Side-chain changes at an antibody interface with a bacterial DUF6985 protein

The target is a bacterial DUF6985 domain-containing protein: MLHDIFGEITFDIGWKRETDISLFGKNYTVKLKIQAYFEEDGITQEQEKSYLAYREDEAGKLHAAEALLRSYSDAPTTRFCPKTLLFGRDGSCALLFDDVEEPEEGIAVCLLPEEKVVSQDEYL

The starting binder is an antibody Fv: VH: QVQLVESGGGVVQPGRSLRLSCAASGFTFSTYVMHWVRQAPGKGLEWVALIRDDGIEKYYSDSVKGRFTISRDNSKNTLYLQLKSLRPDDTAVYYCVGFKQPFLTGLRIHWGQGTLVTVSS VL: DIQMTQSPSSLSASIGDRVTITCRASRHINNQLNWYQHKPGRAPKLLIYEKSKLQAGVPSRFSGSGSGTDFTFTISSLQPEDFATYYCQQTLTYSTAFGGGTKVDIK

Predicted complex (target, then binder):
Amino acid sequence: MLHDIFGEITFDIGWKRETDISLFGKNYTVKLKIQAYFEEDGITQEQEKSYLAYREDEAGKLHAAEALLRSYSDAPTTRFCPKTLLFGRDGSCALLFDDVEEPEEGIAVCLLPEEKVVSQDEYL
Amino acid sequence: QVQLVESGGGVVQPGRSLRLSCAASGFTFSTYVMHWVRQAPGKGLEWVALIRDDGIEKYYSDSVKGRFTISRDNSKNTLYLQLKSLRPDDTAVYYCVGFKQPFLTGLRIHWGQGTLVTVSS
Amino acid sequence: DIQMTQSPSSLSASIGDRVTITCRASRHINNQLNWYQHKPGRAPKLLIYEKSKLQAGVPSRFSGSGSGTDFTFTISSLQPEDFATYYCQQTLTYSTAFGGGTKVDIK
């Protein structure tokens, strides 16, 4: 599917493509995911708006994520690996990480509407 | 511990009605998409109905459309299936199924053990 | 509605055998395919999701592959606990159709 805002995306447990982010001076390729249960759910206006807001201040959002990770762990770059930039149906935005100390759970770094760290089970 | 427990199955005559319930515990029911899946004796799995987490959007297989109604009460952590105008080919074990998208450790999916509905004269 | 054609409907195999089961979708379903194991008197168990991803706690002898309409499920070395019926399921649309099932019996 070619989307006017998100580009070329496919449905694989939500809509997805790859995107690149920079955290702690290192580049990562992560999944950009637009939350949906079924293909027929489509993409909401809230998801479109939150993505555009993220893109407008991507460096600021990623810098906030770094600060949150530093407050959460003394060694964030060895503990956390970014995997997914997620846009929720309501326009929420979070960056999902694997956590080597809690591999079954991982964490979510929320960026919109507010900045915080929660477990992925709690977020999702 | 996660549980889905179906109830309300039994033996009924054709044309009668039953109401199935599925009680959920050990997970956040209100964030799951819920399904009913059935298995007739000697047959495979057949999707019956689906209800979204908010309880508004509902979808039915053609074999049950117009006769069955799916509903949920998120305050009681309970899924329902109202079976009307039952036919002998509705005889099956009815499973309650819920799923939620995880991104790390696999699909979060829960199945009940099923409740048997027998429709016979 | 998306039709799922699963084959074979049954097979006989010995412990240690490689088992291969196929599903074909009536349209391209991307990677939206699950594989389940079902034993009599028990709930179905998810083994593979998103075509090829192994569910947590599932042994690595189970695998899945495919090309959007044609999907393959493989047990690399059949174990005694693997005698069961296996189902594919498309998860792309609300009407999440199952394949007809494959009964794996002891030879």
């Amino acid at each position: 599917m070619l989307h006017d805002i998100f580009g070329e995306i496919t449905f694989d447990i939500g809509w997805k493509r790859e995107t690149d982010i920079s955290l702690f001076g290192k580049n990562y390729t992560v999944k950009l995911k637009i939350q949906a249960y079924f293909e027929e759910d489509g993409i909401t206006q809230e998801q479109e708006k939150s993505y555009l807001a993220y893109r407008e201040d991507e460096a600021g959002k990623l810098h906030a994520a770094e600060a949150l990770l530093r407050s959460y762990s003394d060694a964030p770059t060895t503990r956390f690996c970014p995997k997914t930039l997620l846009f929720g149906r309501d326009g929420s935005c979070a960056l999902l990480f694997d956590d080597v100390e809690e591999p079954e759970e991982g964490i979510a770094v929320c960026l919109l509407p507010e900045e915080k760290v929660v477990s992925q089970d709690e977020y999702l | 511990q996660v549980q889905l427990v179906e109830s309300g199955g039994g033996v009924v005559q054709p044309g009668r009605s039953l109401r199935l319930s599925c009680a959920a515990s050990g997970f956040t029911f209100s964030t799951y998409v819920m399904h009913w899946v059935r298995q007739a004796p000697g047959k495979g799995l057949e999707w019956v109905a689906l209800i979204r987490d908010d309880g508004i959007e509902k979808y039915y297989s053609d074999s049950v459309k117009g006769r069955f109604t799916i509903s949920r009460d998120n305050s009681k952590n309970t899924l329902y299936l109202q079976l009307k105008s039952l036919r002998p080919d509705d005889t099956a074990v009815y499973y309650c199924v819920g799923f939620k998208q995880p991104f790390l450790t696999g699909l979060r999916i829960h199945w009940g053990q099923g409740t048997l509905v027998t429709v016979s004269s | 509605d998306i039709q799922m054609t699963q084959s074979p409907s049954s097979l006989s195999a010995s412990i240690g055998d490689r088992v291969t089961i196929t599903c074909r979708a009536s349209r391209h379903i991307n990677n939206q395919l699950n594989w389940y194991q079902h034993k009599p008197g028990r709930a179905p168990k998810l083994l593979i999701y998103e075509k090829s991803k192994l569910q947590a706690g599932v042994p690595s002898r189970f695998s899945g592959s495919g090309s959007g309409t044609d999907f393959t499920f493989t047990i690399s070395s059949l174990q005694p606990e693997d005698f069961a019926t296996y189902y594919c399921q498309q998860t792309l649309t609300y009407s999440t159709a199952f394949g007809g099932g494959t009964k794996v019996d002891i030879k």

The site centres on two target loop segments, Phe11 to Gly14 and Gln35 to Phe38, the second followed by the acidic run Glu39, Glu40 and Asp41. The light chain covers the first segment, both chains meet around the second, and CDR-H3 reaches towards target Asp121 and Leu124. Residues are numbered sequentially along each chain, not by an antibody convention. All structures and binding outcomes here are computational estimates, and none has been measured. Each mutant is made from, and compared with, the best design so far, called the incumbent.

Light-chain Arg27Gly/Glu50Gln is predicted to be deleterious. Gln50 replaces an unfavourable charge near target Asp12 with a hydrogen bond, but light-chain Asn31 loses its own bond to that aspartate, and Gly27 gives up a salt bridge to target Glu39. The losses may together outweigh the relief, and the starting design remains the incumbent.

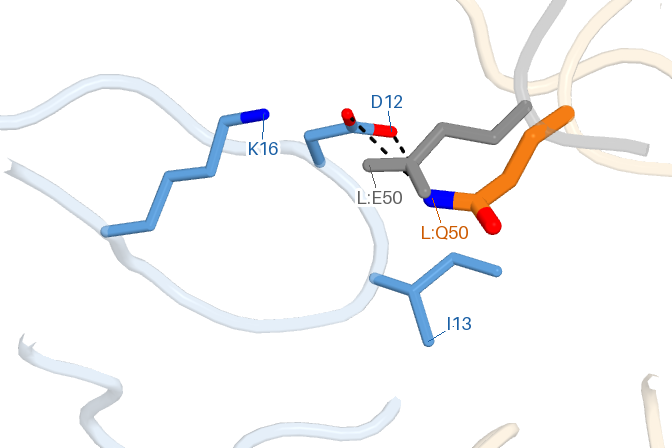
Light-chain Glu50Gln, with the old side chain in gray, the new one in orange and target Asp12, Ile13 and Lys16 in blue. In every panel, a dashed line is a polar contact in that particular model; some don't hold up in repeat predictions, and the text doesn't count them.

Light-chain Thr96Trp is predicted to be neutral and is not kept. Threonine rests against target Phe38, whereas the much larger indole only grazes it. Elsewhere, heavy-chain Arg108 loses its salt bridge to target Asp121 at no evident cost.

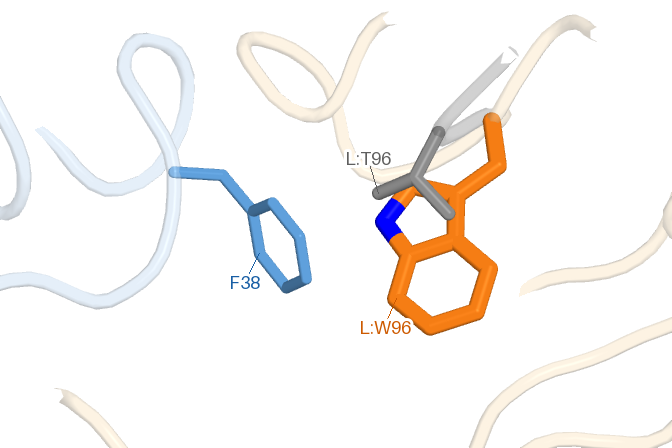
Light-chain Thr96Trp beside target Phe38.

Heavy-chain Asp53Tyr/Phe99Ala with light-chain Tyr94Arg leaves predicted binding about the same, so the incumbent stands. Tyr53 finds no lasting contact, and Ala99 loses the packing of phenylalanine against target Tyr37 and Phe38. Arg94 preserves the contacts with target Phe38 and Glu40 and adds a salt bridge to Asp41, so gain and loss may cancel.

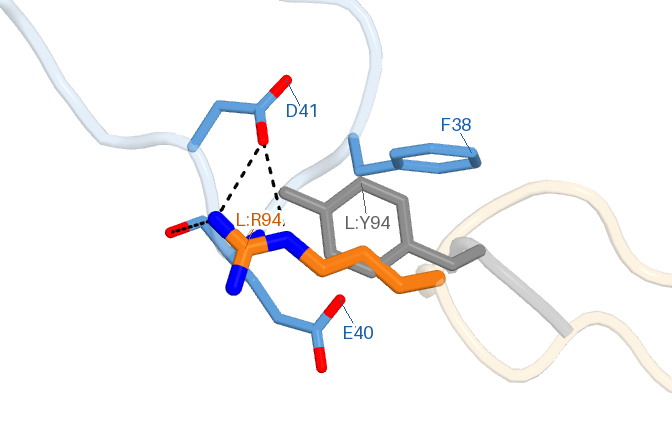
Light-chain Tyr94Arg with target Phe38, Glu40 and Asp41.

Heavy-chain Val33Leu is a better predicted binder and becomes the incumbent. Valine at this CDR-H1 position reaches only target Tyr37, while leucine, one carbon longer, lies against both Tyr37 and Phe38. The gain belongs to this change alone and probably reflects fuller burial of the aromatic pair.

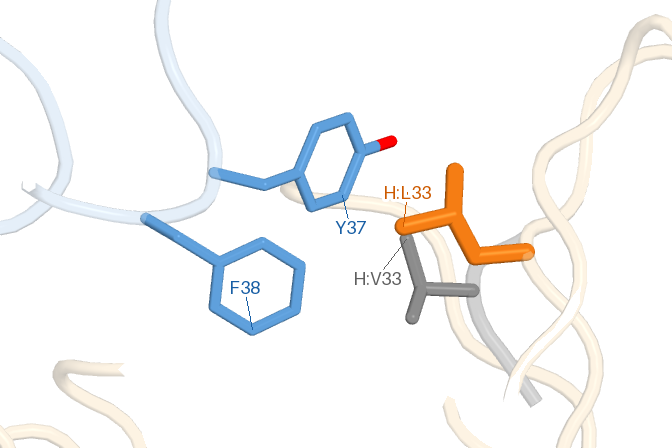
Heavy-chain Val33Leu beside target Tyr37 and Phe38.

With heavy-chain Arg52Asn/Thr105Arg, predicted binding is much weaker, and the mutant is discarded. Arg105 gains a salt bridge to target Asp121 and hydrogen bonds to the backbone of Glu104 and Glu105. In CDR-H2, however, the short, neutral Asn52 loses the salt bridge to target Asp41. That loss is a plausible cause, although a cost of accommodating Arg105 cannot be excluded.

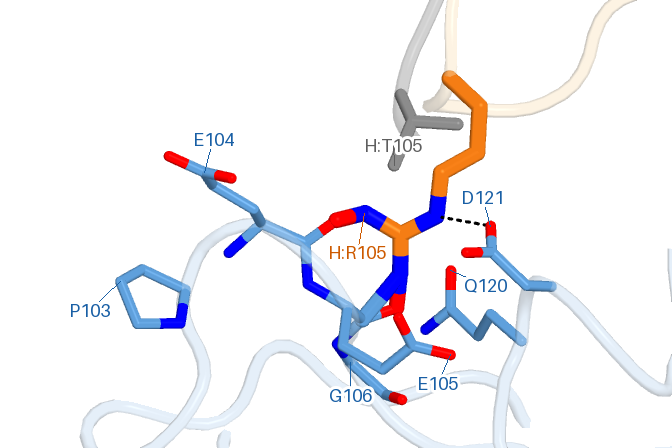
Heavy-chain Thr105Arg with target Glu104, Glu105 and Asp121.

Heavy-chain Leu104Gln with light-chain Gln32Asn is predicted to be beneficial, and both changes are carried forward. Leu104 lay against the polar target residues Glu105 and Gln120, which glutamine only brushes. In CDR-L1, the shorter Asn32 hydrogen-bonds to the target backbone at both Phe11 and Ile13, where glutamine bonded only to Ile13. Nearby, light-chain Glu50 gains a salt bridge to target Lys16. A closer light-chain fit and a polar residue in polar surroundings could each contribute.

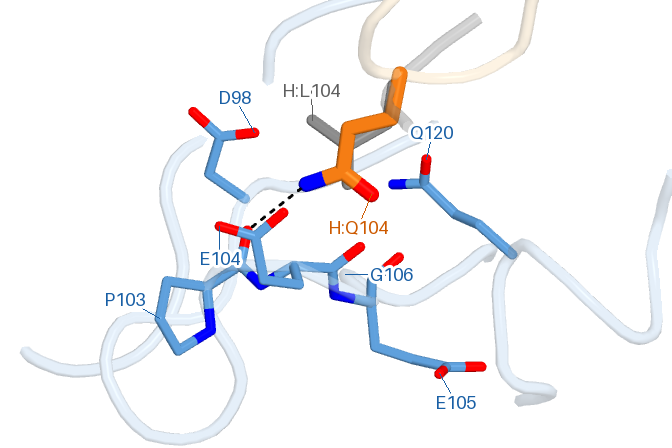
Heavy-chain Leu104Gln among target Asp98, Glu105 and Gln120.

Heavy-chain Leu33Trp with light-chain Leu92Ala/Tyr94Val is a far poorer predicted binder and is set aside. Trp33 touches target Tyr37 but no longer Phe38. Ala92 keeps its backbone hydrogen bond to target Glu39 but loses the packing against Phe11 and Glu39, while Val94 retains the contacts of tyrosine. Lost packing at positions 33 and 92 is the likeliest explanation, though the changes are not separated.

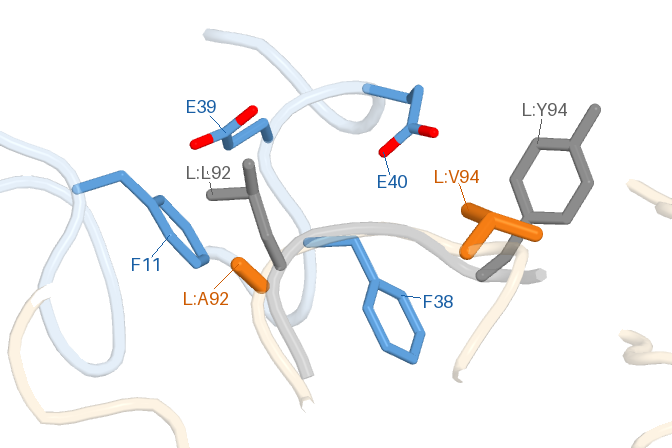
Light-chain Leu92Ala/Tyr94Val with target Phe11, Phe38, Glu39 and Glu40.

Heavy-chain Phe103Tyr makes no appreciable difference to predicted binding and is not retained. Either ring sits against target Gln120 and Leu124, and the added hydroxyl finds no steady partner on the target.

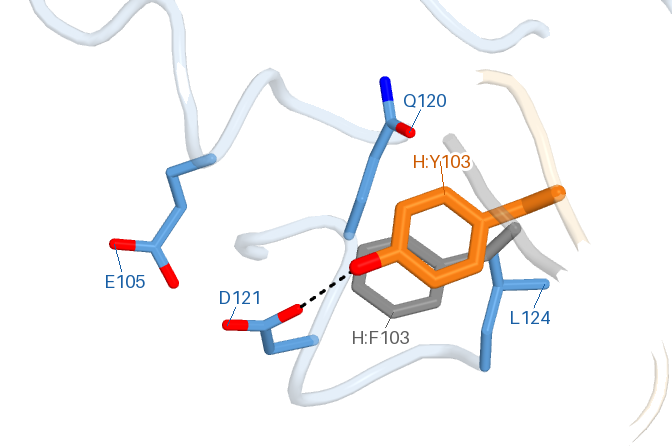
Heavy-chain Phe103Tyr beside target Gln120 and Leu124.

Predicted binding is weaker for heavy-chain Phe99Met/Lys100Leu, leaving the incumbent in place. Met99 loses contact with target Tyr37 and Phe38, and Leu100 exchanges a hydrogen bond to the backbone of target Leu124 for nonpolar contact. Heavy-chain Gln101 also loses its backbone bond to Tyr37, suggesting that the pair of changes disturbs how CDR-H3 sits.

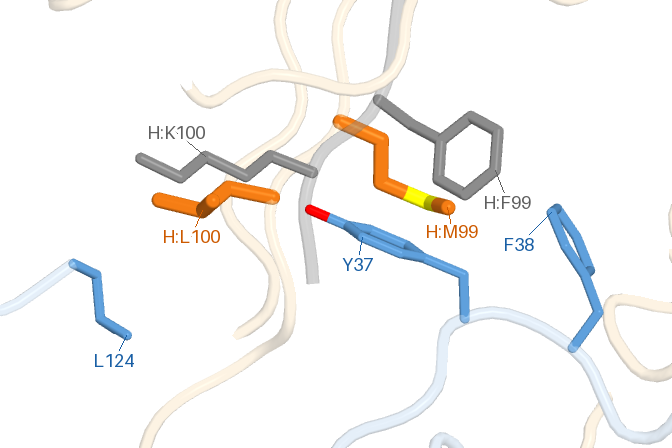
Heavy-chain Phe99Met/Lys100Leu with target Tyr37, Phe38 and Leu124.

Light-chain Asn30Gln is predicted to be deleterious and is dropped. Asparagine hydrogen-bonds to the backbone of target Phe11, whereas glutamine merely skims Thr10 to Asp12. The salt bridge from light-chain Glu50 to target Lys16 also disappears. Since the amide is unchanged, the extra methylene probably puts it out of register with the backbone.

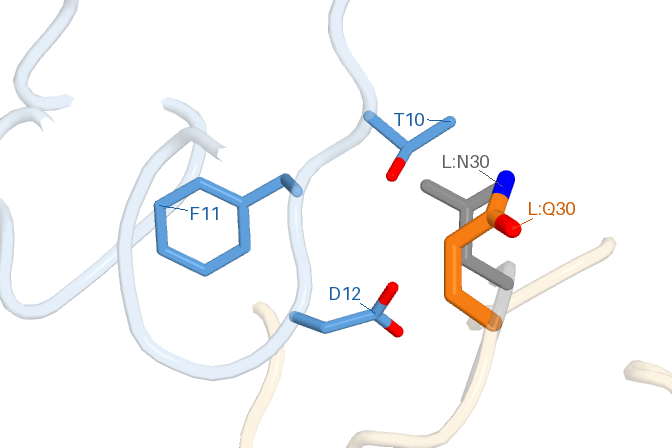
Light-chain Asn30Gln beside target Thr10, Phe11 and Asp12.

Heavy-chain Gln101His/Gln104Ala with light-chain Leu92Gln gives a poorer predicted binder, which is not kept. His101 still lies against target Tyr37 but lacks the hydrogen bonds that Gln101 made to Gln35, Ala36 and Tyr37. Ala104 gains contact with target Lys83, and Gln92 trades packing against target Phe11 for another hydrogen bond to Glu39. The new contacts apparently fail to repay the losses.

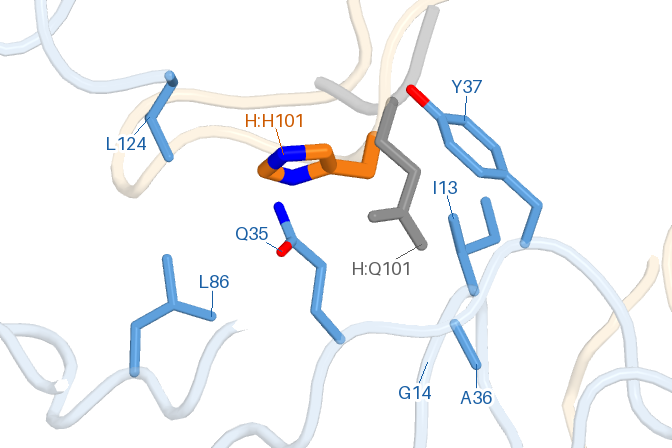
Heavy-chain Gln101His with target Gln35, Ala36, Tyr37 and their neighbours.

For heavy-chain Phe103Pro with light-chain Leu92Ile/Tyr94Arg, predicted binding is stronger, and this mutant becomes the incumbent. Pro103 keeps contact with target Leu124 and exchanges Gln120 for Leu96, which heavy-chain Gln104 now also touches. Ile92 preserves the contacts of leucine, and Arg94 again pairs with target Asp41. Proline may settle CDR-H3 against the leucines while arginine complements the acidic run, but no one change can be credited.

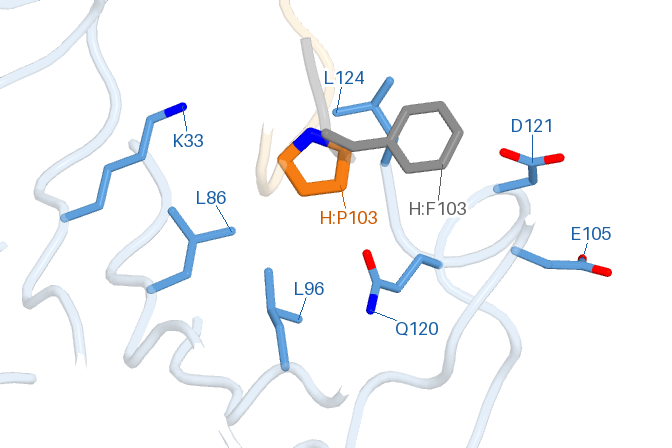
Heavy-chain Phe103Pro among target Leu96, Gln120 and Leu124.

Heavy-chain Lys100Arg with light-chain Arg27Tyr/Arg94Lys is predicted to be neutral, and the incumbent stays. Arg100 meets target Leu124 as lysine did, while Tyr27 and Lys94 lose the salt bridges to target Glu39 and Asp41, respectively. The contacts do not explain why this costs so little, but neither bridge appears indispensable.

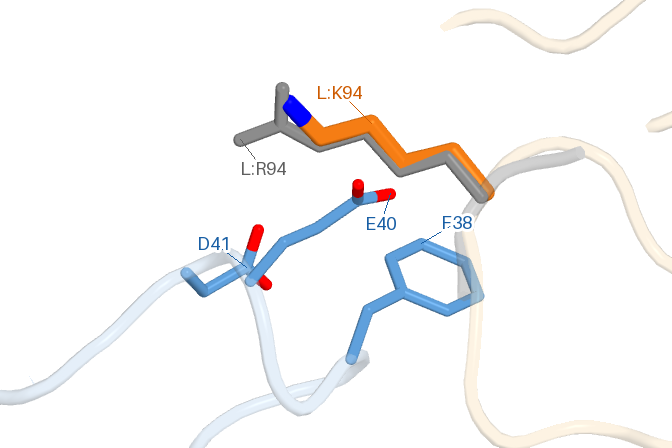
Light-chain Arg94Lys with target Phe38, Glu40 and Asp41.

Light-chain Ser52Asp/Thr93Ser leaves predicted binding essentially unchanged and is not adopted. Position 52 has no lasting contact with the target in either form. Ser93 hydrogen-bonds to target Glu40 where threonine packed against it, seemingly an even exchange.

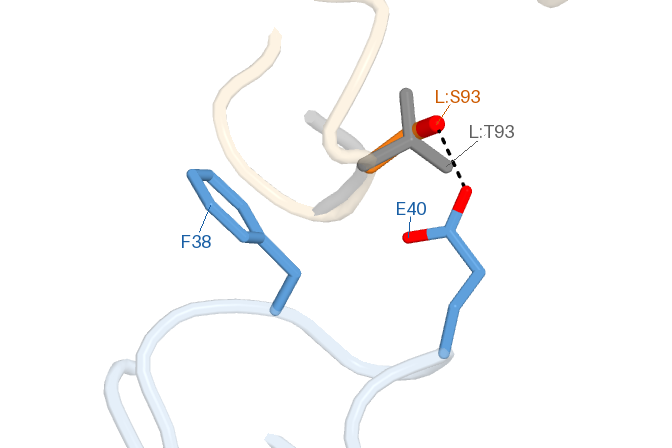
Light-chain Thr93Ser beside target Phe38 and Glu40.

Heavy-chain Phe99Met alone is predicted to be neutral, so phenylalanine remains. Methionine here touches both target Tyr37 and Phe38, while the incumbent's ring reaches only Tyr37. This points to Lys100Leu, or the combination, as the source of the earlier Phe99Met/Lys100Leu penalty, although the surrounding sequence has since changed.

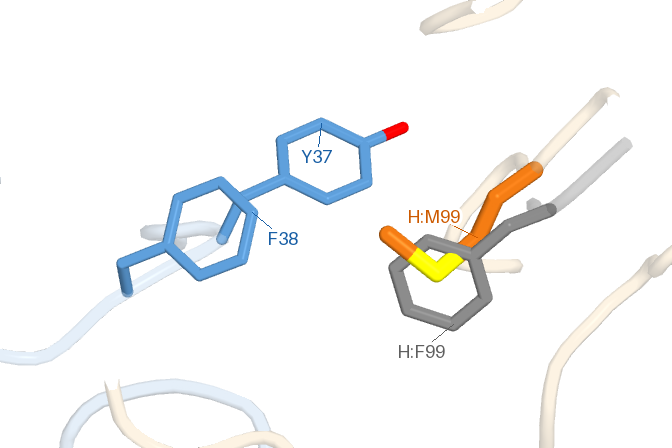
Heavy-chain Phe99Met beside target Tyr37 and Phe38.

The best design overall carries heavy-chain Val33Leu/Phe103Pro/Leu104Gln and light-chain Gln32Asn/Leu92Ile/Tyr94Arg. It is a far better predicted binder than the start, and its interface is modelled with confidence. Its sequence is: VH: QVQLVESGGGVVQPGRSLRLSCAASGFTFSTYLMHWVRQAPGKGLEWVALIRDDGIEKYYSDSVKGRFTISRDNSKNTLYLQLKSLRPDDTAVYYCVGFKQPPQTGLRIHWGQGTLVTVSS VL: DIQMTQSPSSLSASIGDRVTITCRASRHINNNLNWYQHKPGRAPKLLIYEKSKLQAGVPSRFSGSGSGTDFTFTISSLQPEDFATYYCQQTITRSTAFGGGTKVDIK

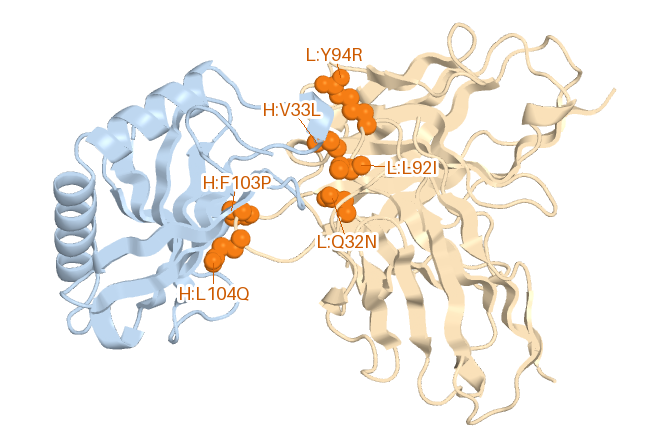
The whole final complex, with the target in pale blue, the binder in pale orange and the side chains that differ from the start as orange spheres.

Against this target, the predictions favour medium-sized aliphatic side chains on the aromatic residues of the loops. Leucine at heavy-chain 33, spanning target Tyr37 and Phe38, is the one gain shown in isolation, and leucine or isoleucine at light-chain 92 covers target Phe11. They also favour amides of suitable length along the target backbone: asparagine at light-chain 30 and 32 for Phe11 and Ile13, and glutamine at heavy-chain 101 for Ala36. Arginine at heavy-chain 52 appears worth preserving opposite target Asp41. Heavy-chain Pro103 and Gln104, near target Leu96, and light-chain Arg94 are favoured too, though only as parts of combined changes.

The predictions argue most directly against lengthening light-chain Asn30. On the weaker evidence of combined changes, they also disfavour tryptophan at heavy-chain 33, loss of the positive charge at heavy-chain 52 or 100, histidine at heavy-chain 101, a small or polar residue at light-chain 92, and the light-chain pair Arg27Gly/Glu50Gln. Added bulk at light-chain 96 brings no predicted benefit, while light-chain 52 and 93 and heavy-chain 99 appear to allow some variation.